User: The target is a muconolactone isomerase domain-containing protein from Anaerolineae, possibly just one domain of it.

Target sequence: MKFLASNQMKQAPTAEVMALFPAEQARVAELMAQGVLEKLYVAADYSKAWLVFQAESEEIARQAVESLPLHKFLQVELTPLAEMN

Starting nanobody, numbered sequentially along the chain: DVQLVESGGGSVQAGGSLRLSCAASGKTSIIDMMGWFRQAPGKEREGVAAGIRKVDLKYYADSVKGRFTVSLDNAENTVYLQMNSLKPEDTALYYCAAFPLYVTRENLGEPHDYWGQGTQVTVSS

Computed backbone of the complex, before any changes:
């Protein structure tokens, strides 16, 4: 099953957020290598991101989203996606 | 691969200024963000300042706002840190860092962050 995570930064850039970028990129890479994170889309102004997860359930997709270091600084909405072969 | 070469570190009296430079070479097209981190002895590494190459978005630690300015020269693949009004607490090893802002399937097997060797900044009281 596929899930769309819509992510938006709620606050102005801070040093705490900046310090997490290396860990965020490392975790994104791990999820992609595992086939859990399928694709990432970023708004042209970098204000929002959309992540497509491949997971067996919404709970597993949510755990993957919550494992991202920046998760606590983001407003995240998770939406199940229909299969559209 | 991407390589980062820092320069401009040194010793200065409190109230002085230094300018750090970091040039990127190699596959620089994958880099979205360039910036500076620092680590003082016995402390954790902290973010200092960074910029995103594609948009006018910059990050600063609260402790350096108004004193430090980060800038990027995209044509030269270089990030600078202008450090003014230096304080003894700014003494640290300063690392240049570069990353893609996002990971794609095309770059999945490559490093997702790149680091310089570090350049020492020492501020005497």
């Amino acid at each position: 099953m596929k899930f769309l995570a819509s992510n938006q930064m709620k606050q102005a850039p801070t040093a705490e957020v900046m310090a997490l970028f290396p860990a965020e990129q490392a975790r994104v890479a791990e999820l992609m290598a595992q086939g859990v994170l399928e694709k990432l889309y970023v708004a042209a102004d970098y204000s929002k991101a959309w992540l497509v997860f491949q997971a067996e359930s919404e709970e597993i997709a949510r755990q993957a989203v919550e494992s991202l270091p920046l998760h606590k600084f983001l407003q995240v909405e998770l939406t199940p996606l229909a299969e559209m072969n | 691969d991407v390589q980062l070469v820092e320069s401009g570190g040194g010793s200065v009296q409190a109230g002085g200024s230094l300018r750090l430079s970091c040039a990127a070479s190699g596959k620089t097209s994958i880099i979205d963000m360039m910036g500076w981190f620092r680590q003082a002895p016995g402390k954790e590494r902290e973010g200092v300042a960074a910029g995103i190459r594609k948009v006018d978005l910059k990050y600063y630690a609260d402790s350096v706002k108004g004193r430090f300015t980060v800038s990027l020269d995209n044509a030269e693949n270089t990030v600078y840190l202008q450090m003014n009004s230096l304080k003894p607490e700014d003494t640290a090893l300063y690392y240049c860092a570069a990353f893609p802002l996002y990971v794609t399937r095309e770059n999945l097997g490559e490093p997702h962050d790149y680091w310089g060797q570090g350049t020492q900044v020492t501020v005497s009281s």

Reply: All structures and binding changes here are computational predictions, not observations.

User: Should S29D+I30S+M33L+H112Y be avoided?

Reply: Not necessarily; the design is predicted to be neutral. Binder positions 29 and 30 in CDR1 make no lasting contact before or after, and L33 meets target F21 as methionine does. In CDR3, Y112 keeps histidine's contacts with target Q25 and A26 and also reaches A29, without an overall gain. The starting design stays.

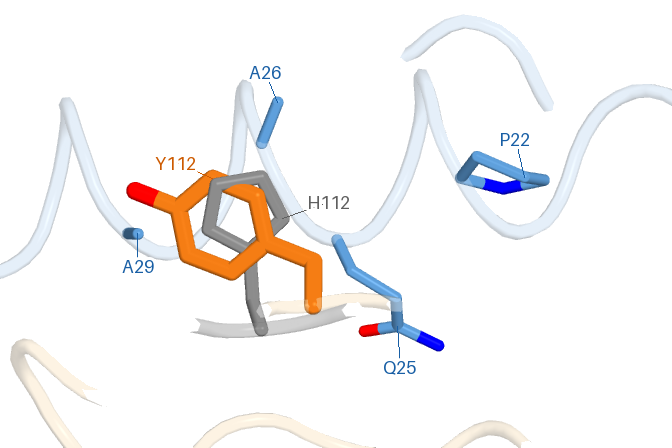
H112Y beside target P22, Q25, A26 and A29, with the old side chain gray, the new one orange and target residues blue. Throughout, dashed lines are the polar contacts of just the one model drawn; a bond that most other predictions lack is treated as absent in the text.

User: Imagine a version that differs from the best design so far only by K58L+P100L. How would its affinity compare?

Reply: Its predicted affinity is roughly unchanged. In CDR2, L58 gives up lysine's faint touch on target P13. In CDR3, P100 only grazes target Q25, whereas L100 forms a backbone hydrogen bond to it. The pair brings no net benefit and is not kept.

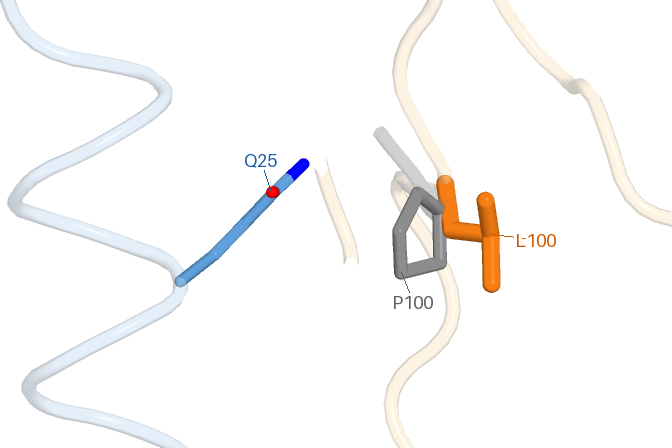
P100L beside target Q25.

User: What's Y59N+R105A likely to do to binding?

Reply: Likely diminish it sharply, and the model cannot place the binder reliably. Y59 in CDR2 normally lies against target P13, M18 and F21, a nonpolar patch that small, polar asparagine would cover poorly. Alanine also removes the CDR3 arginine that hydrogen bonds to the target backbone at L37 and E38. Either edit could be responsible.

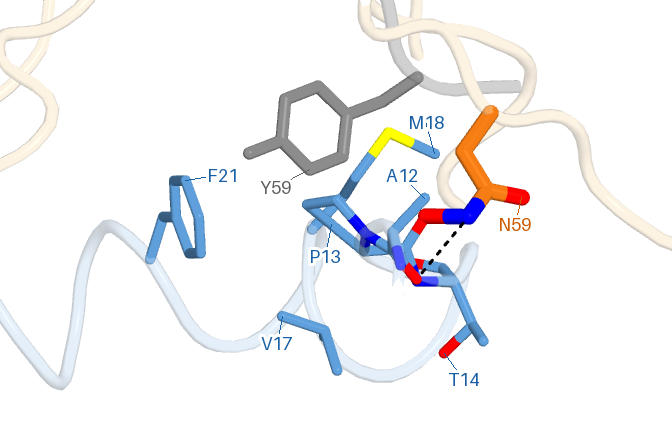
Y59N with target P13, T14, V17, M18 and F21.

User: Would M33V+F99Y+V103F+D113F be a step backward?

Reply: Yes, predicted binding worsens, and the new contacts are uncertain. Beforehand, binder M33 and F99 share target F21, V103 sits against V28 and A29 on the target helix, and D113 grazes target P22. The larger CDR3 side chains may crowd that helix, but no single edit can be blamed.

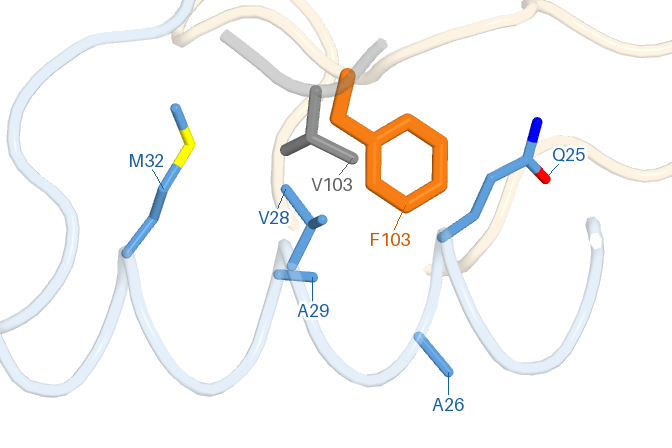
V103F with target Q25, V28, A29 and M32.

User: Weaker or stronger: the binder with L57I+Y102F+R105M+D113S?

Reply: Stronger in the prediction, making this the best design so far. In CDR2, I57 reaches target P13, which leucine does not. In CDR3, F102 keeps tyrosine's contacts with target strand residues L40 and V42, adds Y46 and makes a backbone hydrogen bond to Q25. Dropping the hydroxyl plausibly suits that greasy surface. S113 settles against target P22, and binder Y59 gains target T14.

M105 gives up arginine's hydrogen bonding and binder L108 leaves target A29, so the design can evidently afford those losses. All four edits carry forward and share the credit.

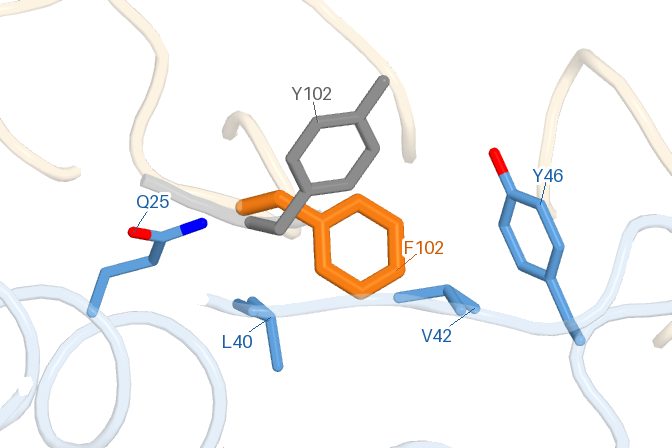
Y102F with target Q25, L40, V42 and Y46.

User: Should Y59E+H112G be avoided?

Reply: Yes, predicted binding drops, with no dependable binding arrangement. Glutamate would bring a charge to the largely nonpolar patch that Y59 covers, from target P13 to F21. Glycine removes the side chain resting on target P22, Q25 and A26. Both could cost binding.

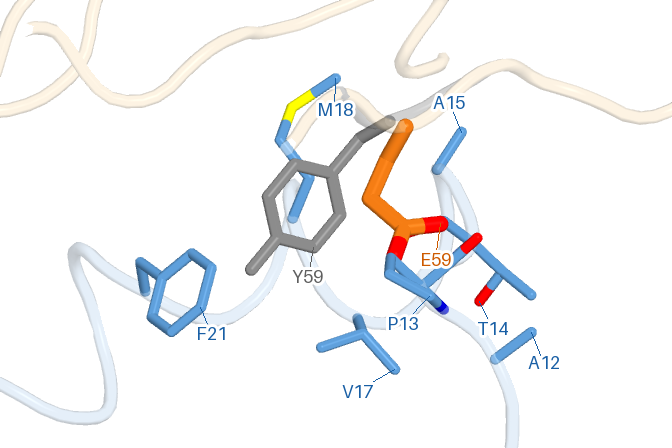
Y59E laid onto the earlier design's pose, with target P13, T14, V17, M18 and F21.

User: Suppose the best design so far gets only P100R+L108M. How would its affinity compare?

Reply: Its predicted affinity is higher, and both CDR3 edits carry forward. L108 has no lasting contact at this stage, while M108 lies across target A29, M32 and A33, perhaps because flexible methionine adapts to the helix surface. Binder M105 now meets target M32 too. R100 makes a backbone hydrogen bond to target Q25 as binder L101 and V103 lose theirs, and binder K54 leaves target Y46. Since L100 also forms that bond, the bond alone may not explain the gain.

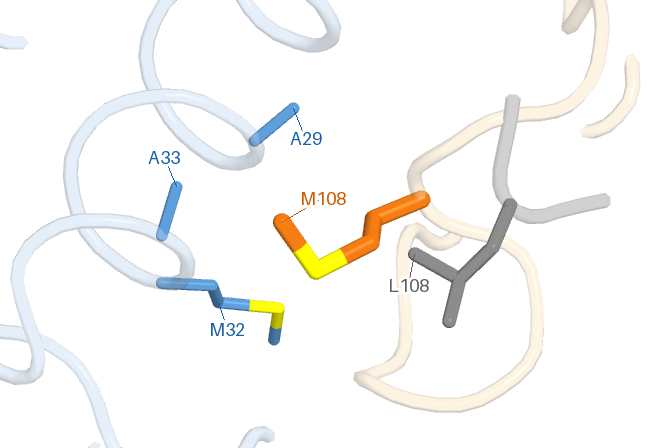
L108M with target A29, M32 and A33.

User: What's A50S+I57L+Y59N+L101G likely to do to binding?

Reply: Likely diminish it greatly, leaving the binder's placement unresolved. Binder A50 and Y59 both touch target M18, and both become more polar. Position 57, against target P13, reverts to leucine, while glycine removes the side chain bridging target F21 and Y46. The combined loss of nonpolar contact is a plausible cause.

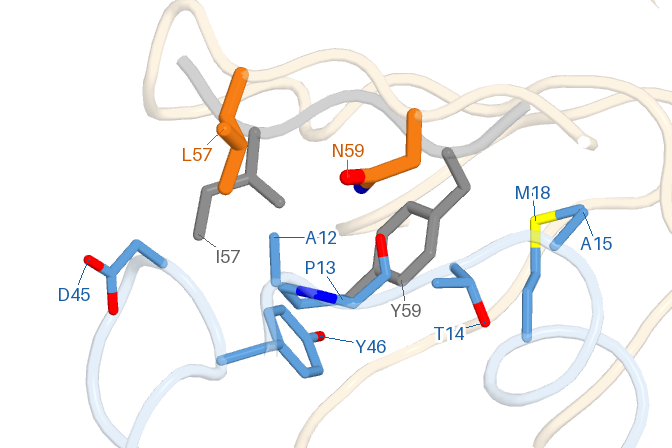
Y59N and I57L with target P13, T14, M18, D45 and Y46.

User: Would D32V+T104F be a step backward?

Reply: Yes, a large one in the prediction, with no trustworthy bound structure. D32 in CDR1 only brushes target Y46, and T104 in CDR3 only brushes target M32. Such light contacts don't explain the drop; these residues may instead support the binder's loop shapes.

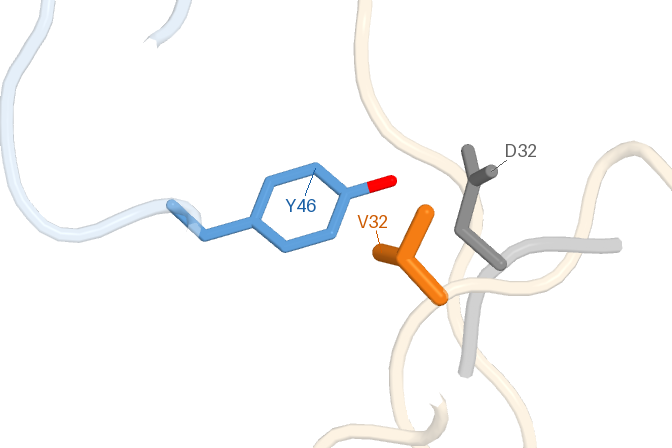
D32V beside target Y46.

User: Weaker or stronger: the binder with I52F+F102Y?

Reply: Weaker, by the prediction. F52 in CDR2 still meets target Y46, and Y102 still meets target L40, V42 and Y46. Elsewhere, binder H112 gains a backbone hydrogen bond to target Q25, but binder I57 leaves target P13 and framework Y60 loses its backbone hydrogen bond with target A15. The added bulk may shift the binder enough to loosen that edge.

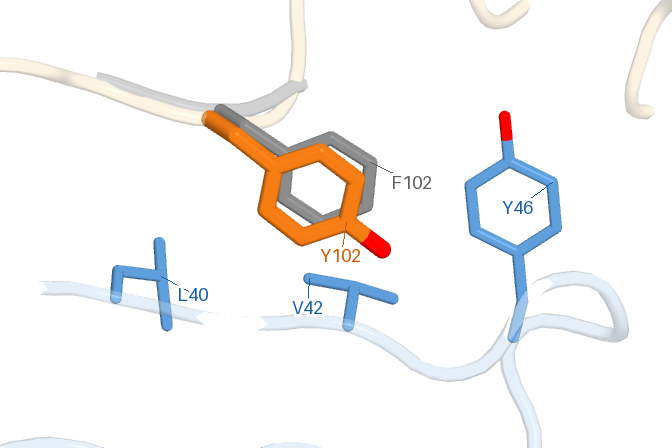
F102Y with target L40, V42 and Y46.

User: Should I57L+F102Y+M108L+S113D be avoided?

Reply: Yes, these reversions lower predicted binding. L57 retains target P13, L108 retains target A29, M32 and A33, and position 113 stays peripheral. The clearest change is Y102, which loses target V42 and Y46 and only skims Q25 and L40. Binder L101 gains a backbone hydrogen bond to target Q25 and V103 reaches target M32, without making up the loss. This fits a preference for phenylalanine at 102, though that edit is not isolated.

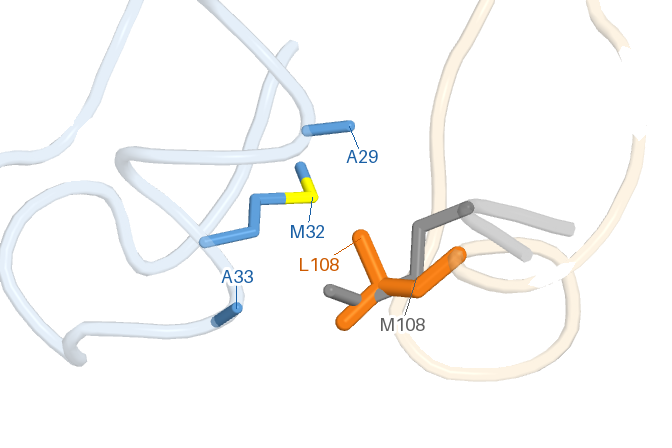
M108L with target A29, M32 and A33.

User: Imagine D32N as the only difference from the best design so far. How would affinity compare?

Reply: Predicted affinity is lower. Aspartate and asparagine both just graze target Y46, so the contacts offer no explanation. Because the two are similar in size, the negative charge or hydrogen bonding pattern of binder D32 probably matters, which would also fit the design containing V32.

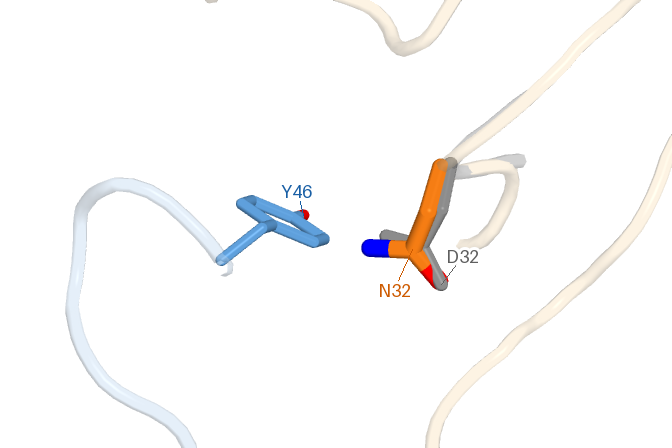
D32N beside target Y46.

User: What's V55Y+V103A+T104W+M108F likely to do to binding?

Reply: Likely diminish it severely, and no clear docking emerges. Alanine trims binder V103, which fits against target Q25, V28 and A29. Large rings replace V55 by target D45 and Y46, T104 by target M32, and M108 on the target helix. Lost contact and crowding are both possible.

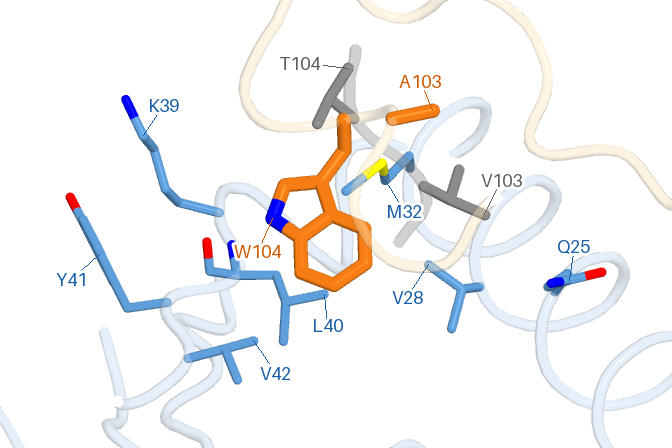
T104W and V103A laid onto the earlier design's pose, with target Q25, V28, M32, L40 and V42.

User: Would I52M be a step backward?

Reply: No, more like standing still in predicted binding. Methionine takes over isoleucine's contact with target Y46, although binder L101 loses its own contact with that ring. Position 52 seems to tolerate this similarly sized nonpolar side chain, but I52 stays.

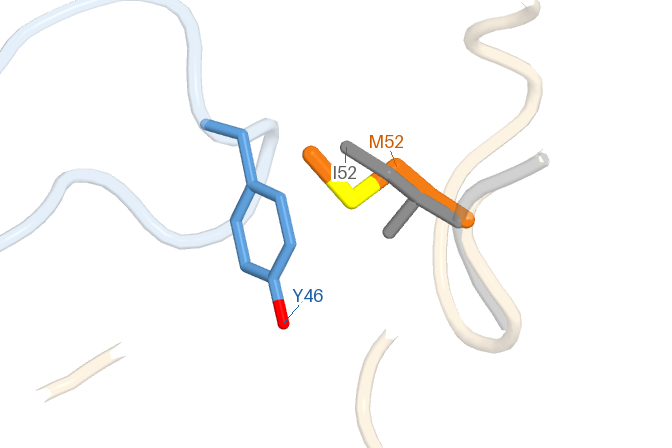
I52M beside target Y46.

User: Weaker or stronger: the binder with M33L+Y59M?

Reply: The prediction is stronger, and this becomes the best design so far. L33 keeps target F21 but leaves M18. M59 keeps target P13 and T14 but leaves M18 and F21, and binder I57 loses target P13. The shrinking contacts don't explain the gain. M33L also appears in an earlier neutral design, which hints at M59 without isolating it. Unlike asparagine or glutamate, methionine keeps position 59 nonpolar.

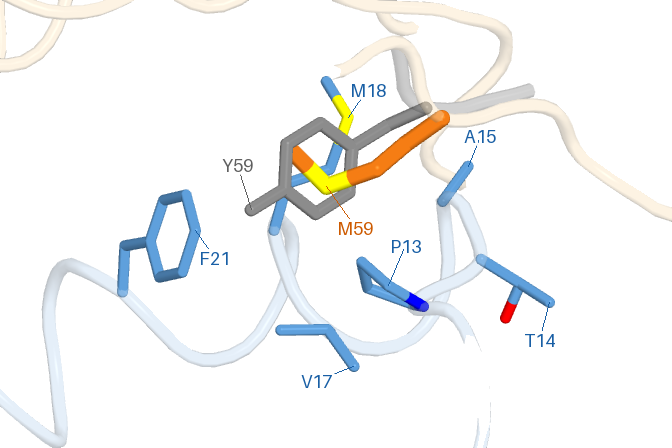
Y59M with target P13, T14, M18 and F21.

User: Should L33V be avoided?

Reply: No, it boosts predicted binding and carries forward. V33 still touches target F21, while binder M59 regains target M18 and F21 and binder F99 reaches M18. The smaller side chain may let its neighbors close around the helix. Valine here is also part of an earlier weaker design, so that loss probably reflects the accompanying edits or the different background.

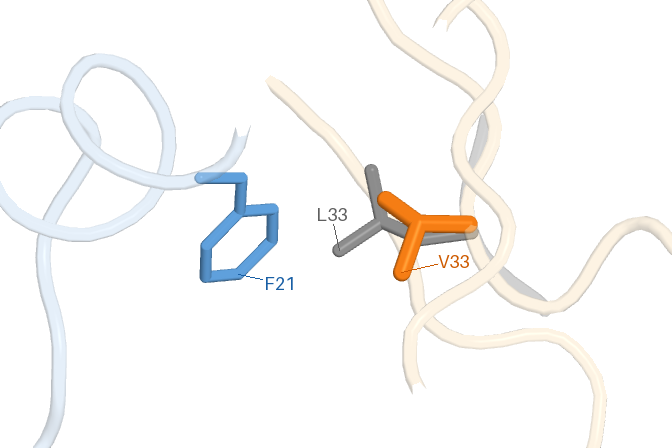
L33V beside target F21.

User: Picture the best design so far with only I52L+T104P changed. How would its affinity compare?

Reply: Its predicted affinity is far lower. L52 still meets target Y46, but P104 loses threonine's light touch on target M32, and neighboring binder V103 comes away from target Q25, V28 and A29. Proline restricts the backbone and may bend CDR3 off the helix, though I52L could contribute.

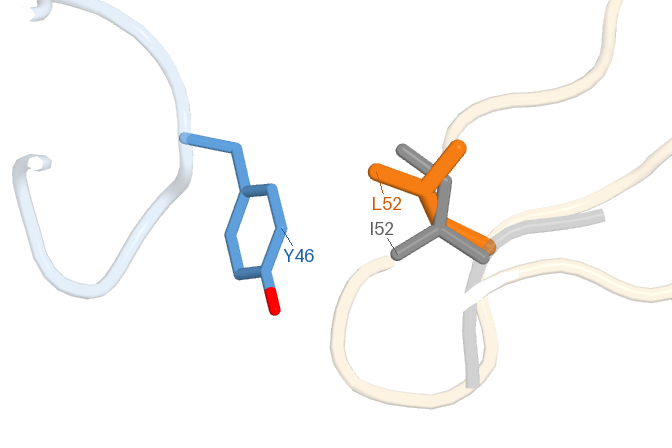
I52L beside target Y46.

User: What's I52S+V55I+K58F+L101Y likely to do to binding?

Reply: Likely diminish it heavily, with the binder's position left in doubt. Binder I52, V55 and L101 all surround target Y46. Serine removes nonpolar surface there, while isoleucine and tyrosine add bulk, possibly disrupting the fit. K58 only grazes target P13, and its role is unclear. None of these edits is kept.

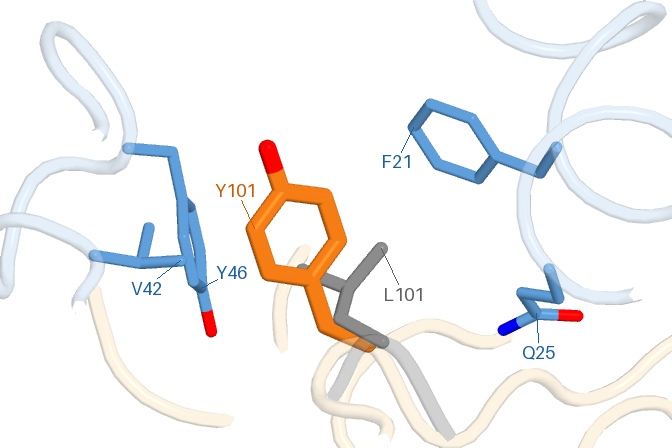
L101Y with target F21, Q25, V42 and Y46.

User: Which design is best overall, and what does this target want?

Reply: The best carries M33V+L57I+Y59M+P100R+Y102F+R105M+L108M+D113S. It is predicted to bind far better than the start, with a confidently modelled interface.

Final sequence: DVQLVESGGGSVQAGGSLRLSCAASGKTSIIDVMGWFRQAPGKEREGVAAGIRKVDIKMYADSVKGRFTVSLDNAENTVYLQMNSLKPEDTALYYCAAFRLFVTMENMGEPHSYWGQGTQVTVSS

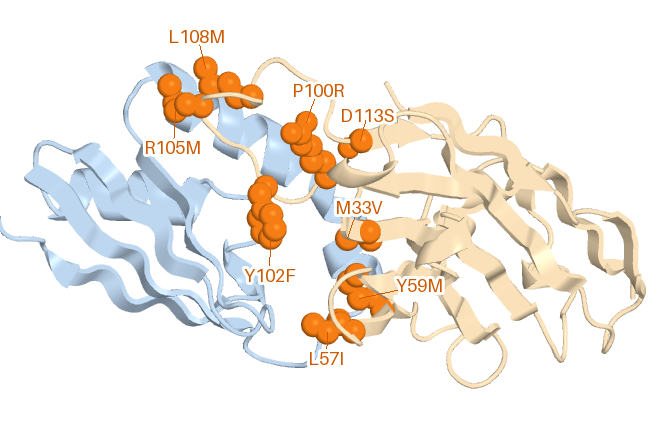
The final complex, with the target pale blue, the binder pale orange and side chains that differ from the start as orange spheres.

The predictions favor closely fitted nonpolar side chains. Around target M18 and F21, that means a small V33 and flexible M59 alongside binder F37, A50 and F99. Target Y46 is met by the medium-sized aliphatic I52, V55 and L101, with methionine tolerated at 52. Binder F102 covers target L40 and V42, while V103, M105 and M108 follow the target helix from Q25 to A33. Hydrogen bonds supplement this surface, from the R100 backbone and S113 to target Q25, and between the backbones of binder Y60 and target A15.

They also favor keeping binder D32 and T104 despite their faint contacts. They disfavor designs with asparagine or glutamate at 59, a return to tyrosine at 102, replacements for V103, or bulky rings or proline at 104. Only L33V, D32N and I52M are tested alone, so the other preferences are inferences from combined edits.